Student: The target is a beta-lactamase from Arcobacteraceae: MKKTIISLLIFSNLVNSTSFDILEEKYKLAKKYSSKKSKNYDIKKAYNILVDNVNKNHAKSQLLIGRFFLIGAAVEKDYEKALYYFKEASKQKEYNANCYIAYMYASGKGVFPNFGRANVFAKSEYARGNKVCKKVWKDYNLGKYPKDKGWNIGDYNKPVK

The starting minibinder is: KTIEEYGELLREWLRELGYSEEEVEAEAEDFMEQLREVEKDDDYEDDDDLNWFENGFGLLDDNE

Modelled complex:
Amino acid sequence: MKKTIISLLIFSNLVNSTSFDILEEKYKLAKKYSSKKSKNYDIKKAYNILVDNVNKNHAKSQLLIGRFFLIGAAVEKDYEKALYYFKEASKQKEYNANCYIAYMYASGKGVFPNFGRANVFAKSEYARGNKVCKKVWKDYNLGKYPKDKGWNIGDYNKPVK
Amino acid sequence: KTIEEYGELLREWLRELGYSEEEVEAEAEDFMEQLREVEKDDDYEDDDDLNWFENGFGLLDDNE
């Protein structure tokens, strides 16, 4: 009984592993088409691949398409969509997205500027040496904000007193 | 995996998702063509996140 259930789960994982490999390969195609140094640079092709991958909940593609909306690559700039996709990627443990969320709060792109919130989003990846987080941290002096030991991502949902 | 192997894996997955055979073949051929196209790009350099981040900031013209 229990051994049979385990066997079924193993087969299900093999199918999921195959679909993940396809999504990863499509993501690599999108990266190559989005590289301005590439002979095959085609930002529209990159965007079209990313839309398909994002519809299949691919985390790295969510991060990359968020960057497209942030700068207006292949699409008109849309800070609301950029932030949405960065948060979706972060929920799937694509923590590089937190560096872009921190940038948006530090620069006020699509949100009211909030350096304390930017600090909270950048903190872990900054400590791990993430280069984008280090640049955002330096450019906006995030170490100056906040020293509140109770602050974390969840604290933004607390009622205003 | 070879390009043809990736093409066949995509066909199988799209069939499981309920796509018509016409759709399956069109998507698989497009995918394989894209793989062949980028395989020939010997000048390709993968942008790192910092380089893209800095250059993304510079997309706006700063001719002040």
């Amino acid at each position: 009984m229990k051994k049979t259930i385990i066997s079924l789960l193993i087969f299900s994982n093999l199918v999921n592993s195959t679909s993940f490999d396809i999504l990863e390969e499509k993501y690599k195609l999108a990266k190559k088409y989005s590289s301005k140094k590439s002979k095959n640079y085609d930002i529209k092709k990159a965007y079209n691949i990313l839309v398909d991958n994002v519809n299949k909940n691919h985390a790295k593609s969510q991060l990359l398409i968020g960057r497209f909306f942030l700068i207006g690559a292949a699409v008109e700039k849309d800070y609301e969509k950029a932030l949405y996709y960065f948060k979706e990627a972060s929920k799937q443990k694509e923590y590089n997205a937190n560096c872009y969320i921190a940038y948006m709060y530090a620069s006020g792109k699509g949100v009211f500027p909030n350096f304390g919130r930017a600090n909270v989003f950048a903190k872990s990846e900054y400590a791990r040496g993430n280069k984008v987080c280090k640049k955002v941290w330096k450019d906006y002096n995030l170490g100056k904000y906040p020293k509140d030991k109770g602050w974390n991502i969840g604290d933004y949902n607390k009622p205003v007193k | 995996k070879t390009i043809e192997e990736y093409g066949e894996l995509l066909r199988e997955w799209l069939r499981e998702l309920g796509y018509s055979e016409e759709e399956v073949e069109a998507e698989a051929e497009d995918f394989m063509e894209q793989l062949r196209e980028v395989e020939k790009d010997d000048d390709y350099e993968d942008d790192d996140d910092l380089n893209w981040f800095e250059n993304g900031f510079g997309l706006l013209d700063d001719n002040e």

Every structure and binding outcome here comes from computation, not measurement.

Does changing the binder's L to I at position 10, W to L at 13, D to L at 49 and G to M at 56 impair binding?

Tutor: Yes, predicted binding is severely impaired, and no reliable complex emerges. Originally, binder L10 and W13 cover a patch around target I22, while D49 pairs with target R67. Disturbing either site could be responsible. The start remains the parent sequence.

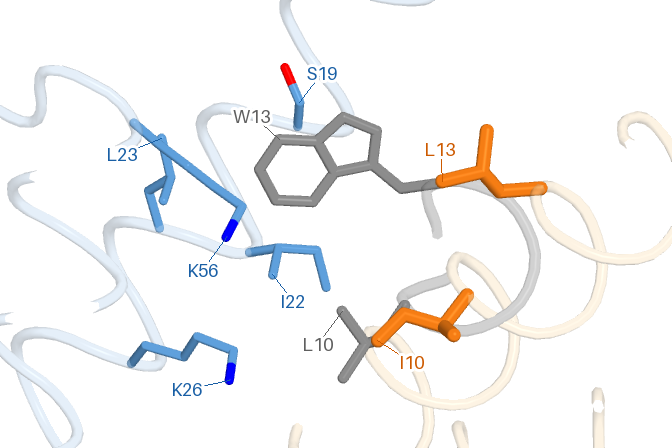
W to L at position 13 and L to I at 10, overlaid on the parent's pose, with old side chains gray, new ones orange and target S19, I22, L23, K26 and K56 blue. The close-ups each come from a single predicted structure, whose polar contacts are dashed; the text follows the consensus of the predictions, so the two can differ.

Student: Is the variant with L to M at position 9, D to E at 47 and F to L at 57 a stronger or weaker binder?

Tutor: Stronger, by prediction, and it becomes the parent sequence. M9 reaches target I22 as well as T18, and L57 meets target Y103, where phenylalanine had no lasting partner. E47 makes no stable contact, so the added hydrophobic packing is the likelier cause.

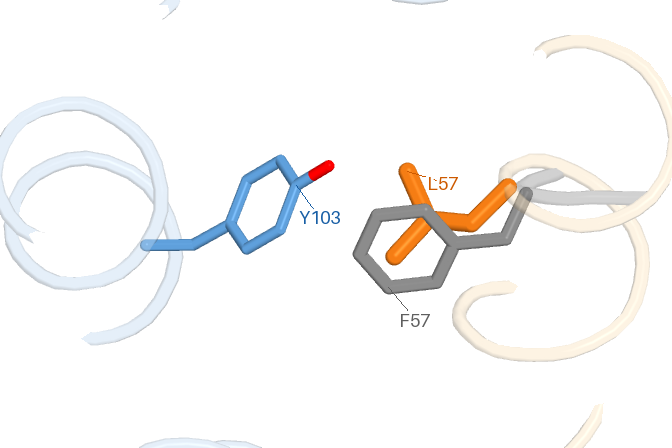
F to L at position 57, beside target Y103.

Student: Could K to R at position 1 and Y to L at 6 cost the binder some grip?

Tutor: No, the modelled grip stays about the same. R1 turns a marginal contact with target D21 into a salt bridge, while L6 rests against target E25 without tyrosine's hydrogen bond. These effects may cancel, and neither substitution is kept.

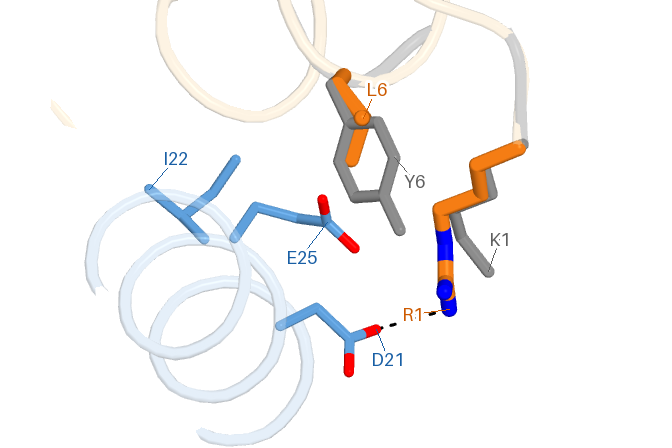
Y to L at position 6 and K to R at 1, with target D21, I22 and E25.

Student: Do W to V at position 13 and Y to P at 44 impair binding?

Tutor: Yes, predicted binding is impaired, so the parent stays. The broad tryptophan ring spans target S19, I22, L23 and K56, whereas the small valine reaches only target T18. Proline also gives up tyrosine's packing against target K32 and S35.

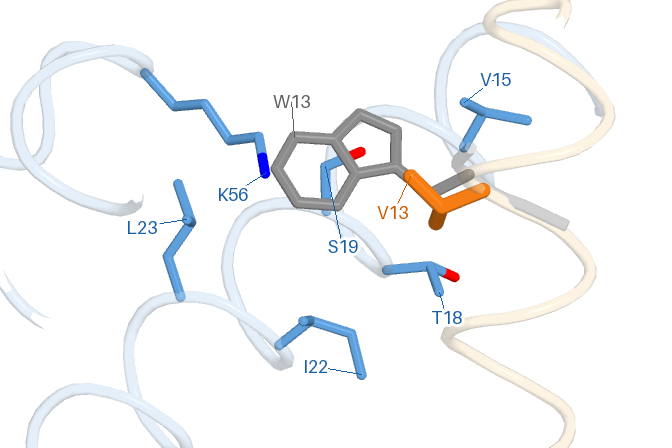
W to V at position 13, with target T18, S19, I22, L23 and K56.

Student: Which better describes the variant with E to R at position 29 and E to D at 54, stronger or weaker?

Tutor: A stronger predicted binder, and the new parent sequence. The pose shifts, and the shorter acid at 54 leaves target K135 for a salt bridge with target R67 and a hydrogen bond to target Y100. Binder D49 switches from target R67 to K37. R29 has no steady partner, though an indirect contribution is possible.

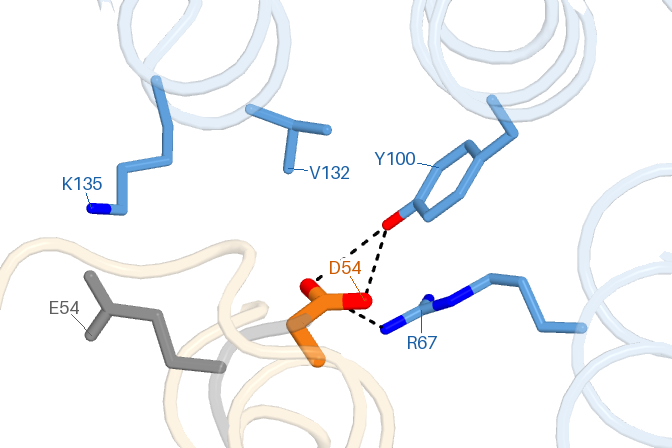
E to D at position 54, with target R67, Y100, V132 and K135.

Student: Could L to E at position 35, E to K at 45, L to K at 50 and G to Q at 58 loosen the grip?

Tutor: Yes, the computed grip loosens drastically, leaving no dependable pose. In the parent, which stays, L35 lies against target E25 and L29, and L50 against target K31, S34 and L64. Charged replacements probably suit these packing sites poorly.

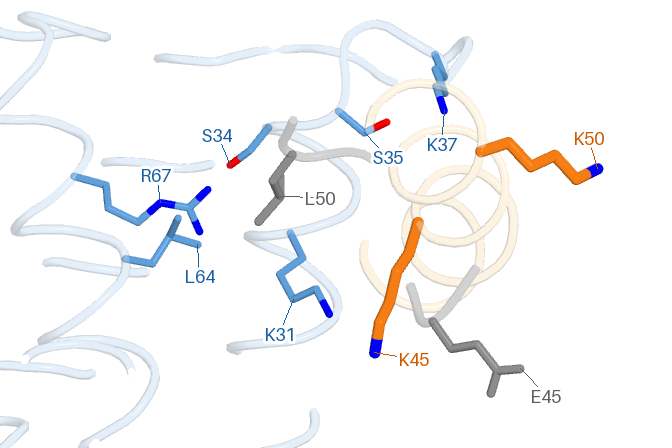
L to K at position 50 and E to K at 45, overlaid on the parent's pose near target K31, S34, K37, L64 and R67.

Student: Does binding suffer with K to R at position 1, Q to M at 34, D to P at 42 and N to Q at 55?

Tutor: No, predicted binding improves, and all four are carried forward. The flexible, nonpolar M34 keeps target L29 and Y33 and adds target K45 and I49, while R1 pairs with target D21. P42 and Q55 make no lasting contact. No substitution can be credited alone.

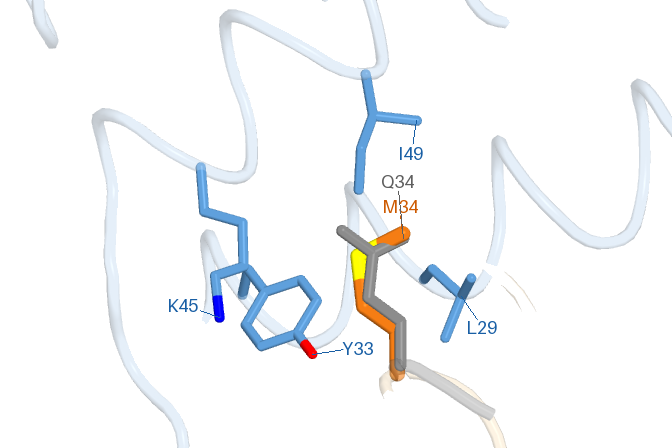
Q to M at position 34, with target L29, Y33, K45 and I49.

Student: Is the binder stronger or weaker with M to Q at position 9, L to I at 17, F to Y at 53 and L to P at 60?

Tutor: Much weaker in the prediction, with no trustworthy placement, so it is dropped. The parent's F53 nestles among target S34, R67, F68, I71 and A73, where an extra hydroxyl may not fit. Glutamine could also spoil M9's packing against target T18 and I22.

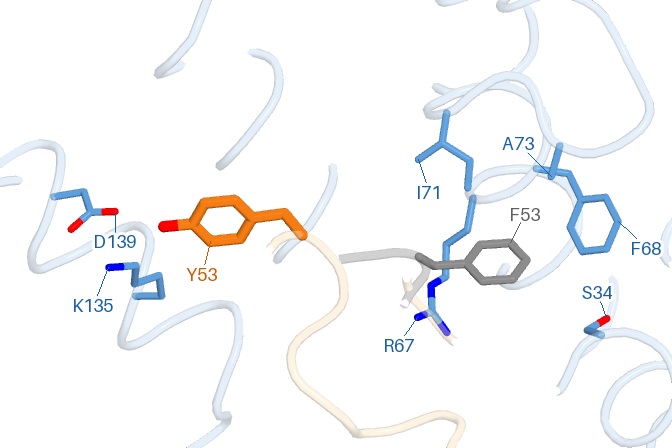
F to Y at position 53, overlaid on the parent's pose among target S34, R67, F68, I71 and A73.

Student: Could L to D at position 17, F to M at 31, L to S at 35 and Y to W at 44 cost some grip?

Tutor: Yes, the expected grip weakens greatly and the pose is uncertain. In the retained parent, L17 touches target L14, while F31 and L35 share target E25 and L29. Small polar residues in place of the leucines plausibly strip away hydrophobic contact.

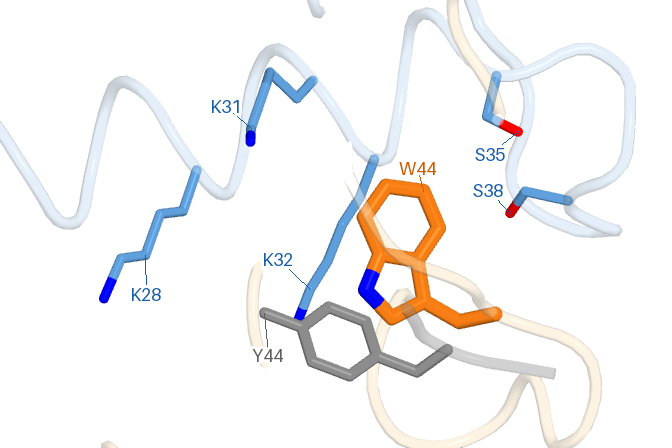
Y to W at position 44, with target K28, K31, K32, S35 and S38.

Student: Do F to M at position 31, L to F at 35, L to V at 57 and L to M at 59 impair binding?

Tutor: Yes, predicted binding falls sharply, without a credible complex, and the parent stays. Besides the contacts around target L29, this alters L57, which meets target L70, I71 and Y103, and L59, which meets target Y100 and Y103. Every replacement is hydrophobic, suggesting that shape matters too.

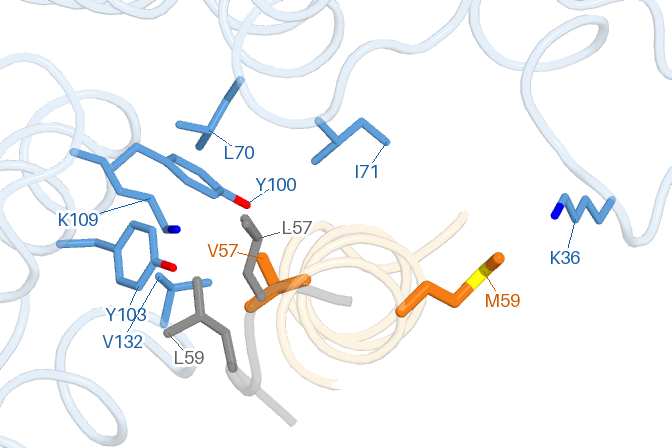
L to M at position 59 and L to V at 57, overlaid on the parent's pose near target L70, I71, Y100 and Y103.

Student: Do F to I at position 31, D to E at 41, E to Y at 45 and D to E at 48 make a stronger or weaker binder?

Tutor: A far weaker one by prediction, with no settled pose, so none is kept. The parent's D41 hydrogen-bonds to target S38 and the backbone of target K39, which a longer acid might overshoot. Isoleucine may also fail to replace the flat ring of binder F31.

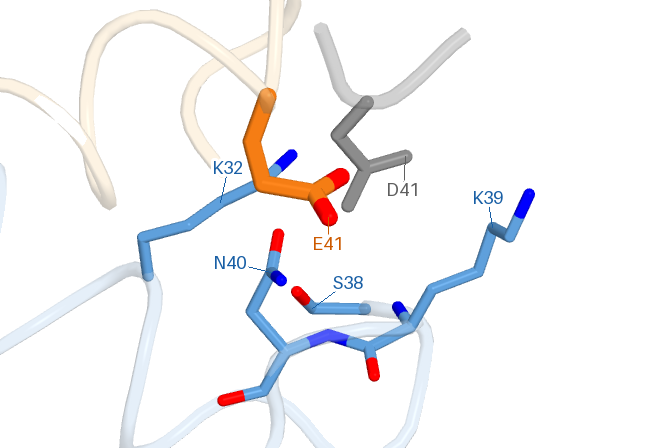
D to E at position 41, overlaid on the parent's pose near target K32, S38, K39 and N40.

Student: Could M to F at position 34, E to L at 37, D to T at 41 and P to K at 42 weaken the grip?

Tutor: Yes, the modelled grip is far looser, and the binder cannot be placed reliably. Leucine cannot reproduce E37's hydrogen bond to target Y33 or its salt bridge with target K45. Removing acids and adding lysine beside this lysine-rich target stretch probably hurts as well. The parent stays.

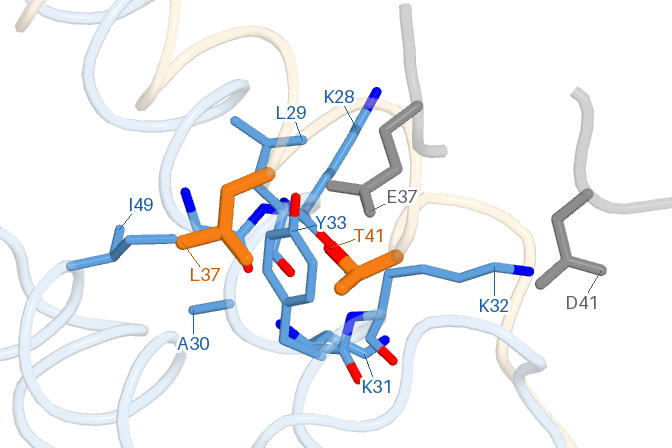
D to T at position 41 and E to L at 37, overlaid on the parent's pose near target L29, K32, Y33 and I49.

Student: Is binding impaired by M to Q at position 9, W to Y at 13, L to V at 57 and L to F at 59?

Tutor: Yes, predicted binding declines, and the variant is dropped. In a shifted pose, Q9 only grazes target D21 and I22, Y13 loses target L14 and L23, and V57 keeps only target I71. F59 leaves the target tyrosines for R67. Thinner packing at both ends likely contributes.

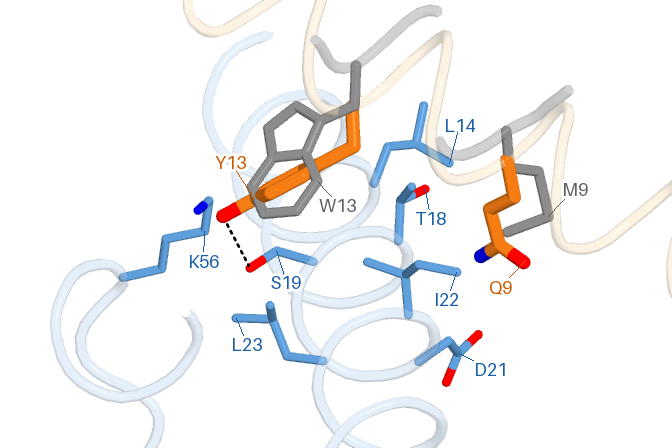
W to Y at position 13 and M to Q at 9, with target L14, T18, I22, L23 and K56.

Student: Which describes Y to S at position 6, N to Q at 51 and L to Y at 57, stronger or weaker?

Tutor: Much weaker, as computed, so the parent stays. S6 still hydrogen-bonds to target E25 but loses the ring's packing, and Q51 loses the hydrogen bond to target K131. The bulkier Y57 merely brushes target I71. The pose shifts, taking binder L50 away from target S34, L64 and R67.

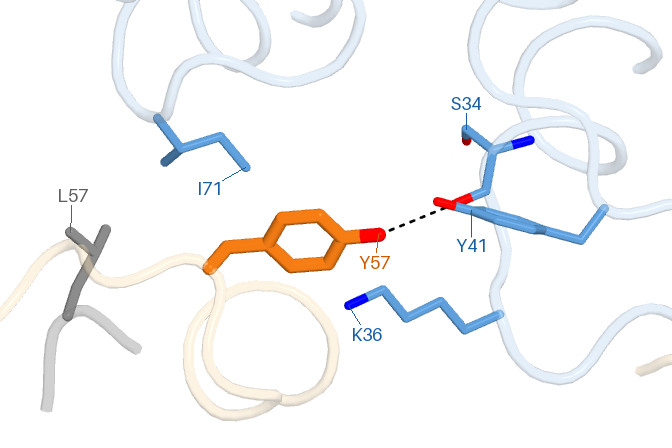
L to Y at position 57, with the parent overlaid on the new pose near target S34, K36, Y41 and I71.

Student: Could Y to P at position 44, G to R at 56 and E to Q at 64 cost some grip?

Tutor: No, the predicted grip is about as before, and the parent is retained. P44 fits against target K28, K31 and K32. R56 reaches target I71 but sits near the like-charged target K36, which may offset the gains. Q64 has no stable partner.

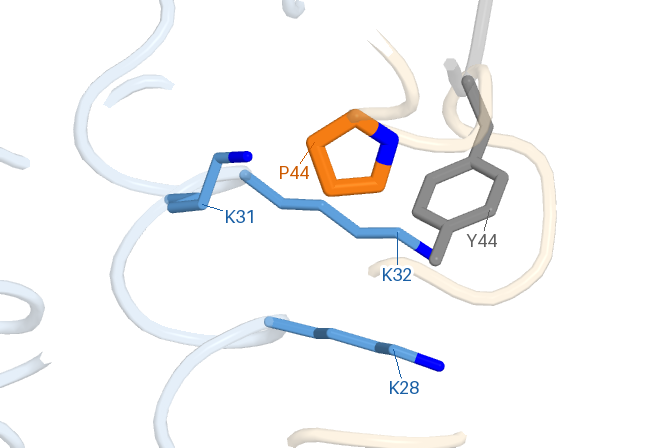
Y to P at position 44, with the parent overlaid on the new pose near target K28, K31 and K32.

Student: Do M to L at position 9, M to Q at 34 and N to D at 51 impair binding?

Tutor: No, predicted binding is essentially intact, and the parent stays. L9 loses target I22, Q34 loses target K45, and D51 loses the bond to target K131. These contacts appear dispensable, which cautions against crediting the methionines for the earlier gains.

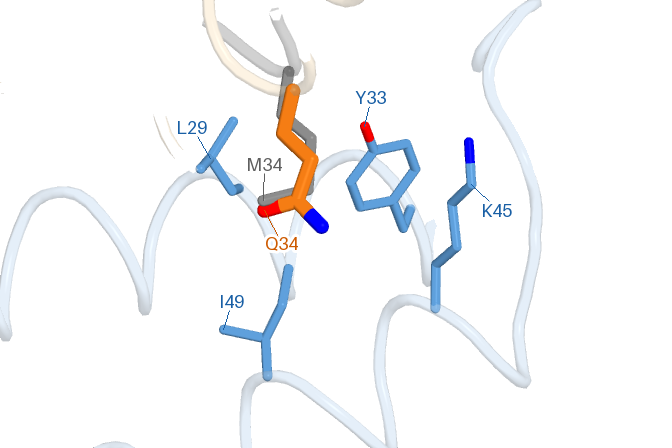
M to Q at position 34, with target L29, Y33, K45 and I49.

Student: Is the variant with M to F at position 9, E to W at 16 and W to N at 52 stronger or weaker?

Tutor: Far weaker, by prediction, and it is not kept. N52 preserves the hydrogen bond to the backbone of target S34 but loses tryptophan's packing against target I43 and I71, a plausible cause. F9 also loses target I22, and W16's new contact with target V15 does not make up the difference.

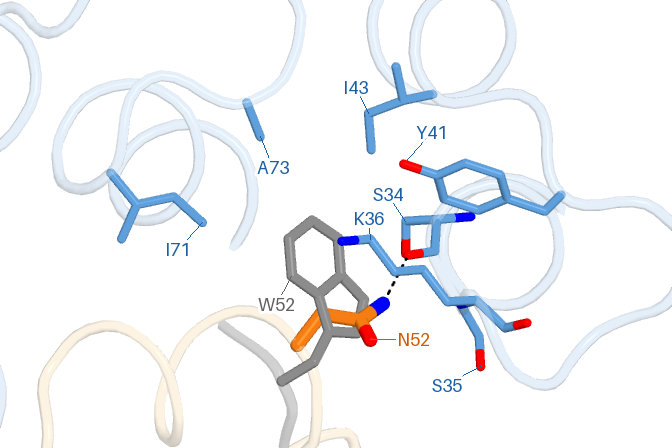
W to N at position 52, with target S34, K36, I43 and I71.

Student: Which design is best overall?

Tutor: The parent carrying R1, M9, R29, M34, P42, E47, D54, Q55 and L57 has a confidently modelled interface and is predicted to bind far better than the start: RTIEEYGEMLREWLRELGYSEEEVEAEARDFMEMLREVEKDPDYEDEDDLNWFDQGLGLLDDNE

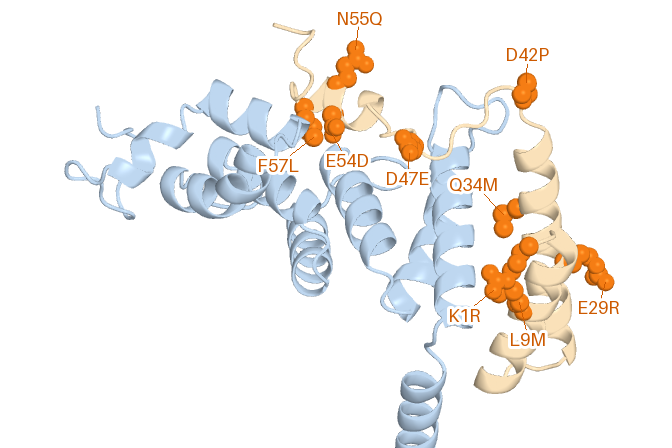
The final complex, with the target pale blue, the binder pale orange and side chains that differ from the start as orange spheres.

Student: What does this target want from a binder?

Tutor: On the binder's first helix, the predictions favor a large aromatic at 13 against target I22 and L23, with methionine or leucine at 9. On the second, they favor F31 and L35 around target L29, followed by acids at 37 and 41 facing target K45 and S38.

Around the third helix, they favor aromatic W52 and F53 by target I71, leucines at 50, 57 and 59, and a short acid at 54 for target R67 and Y100.

They disfavor shrinking the tryptophans, making the packing leucines polar or differently shaped, and removing acids that face the target's lysines. Because substitutions come in groups, each of these preferences remains an inference.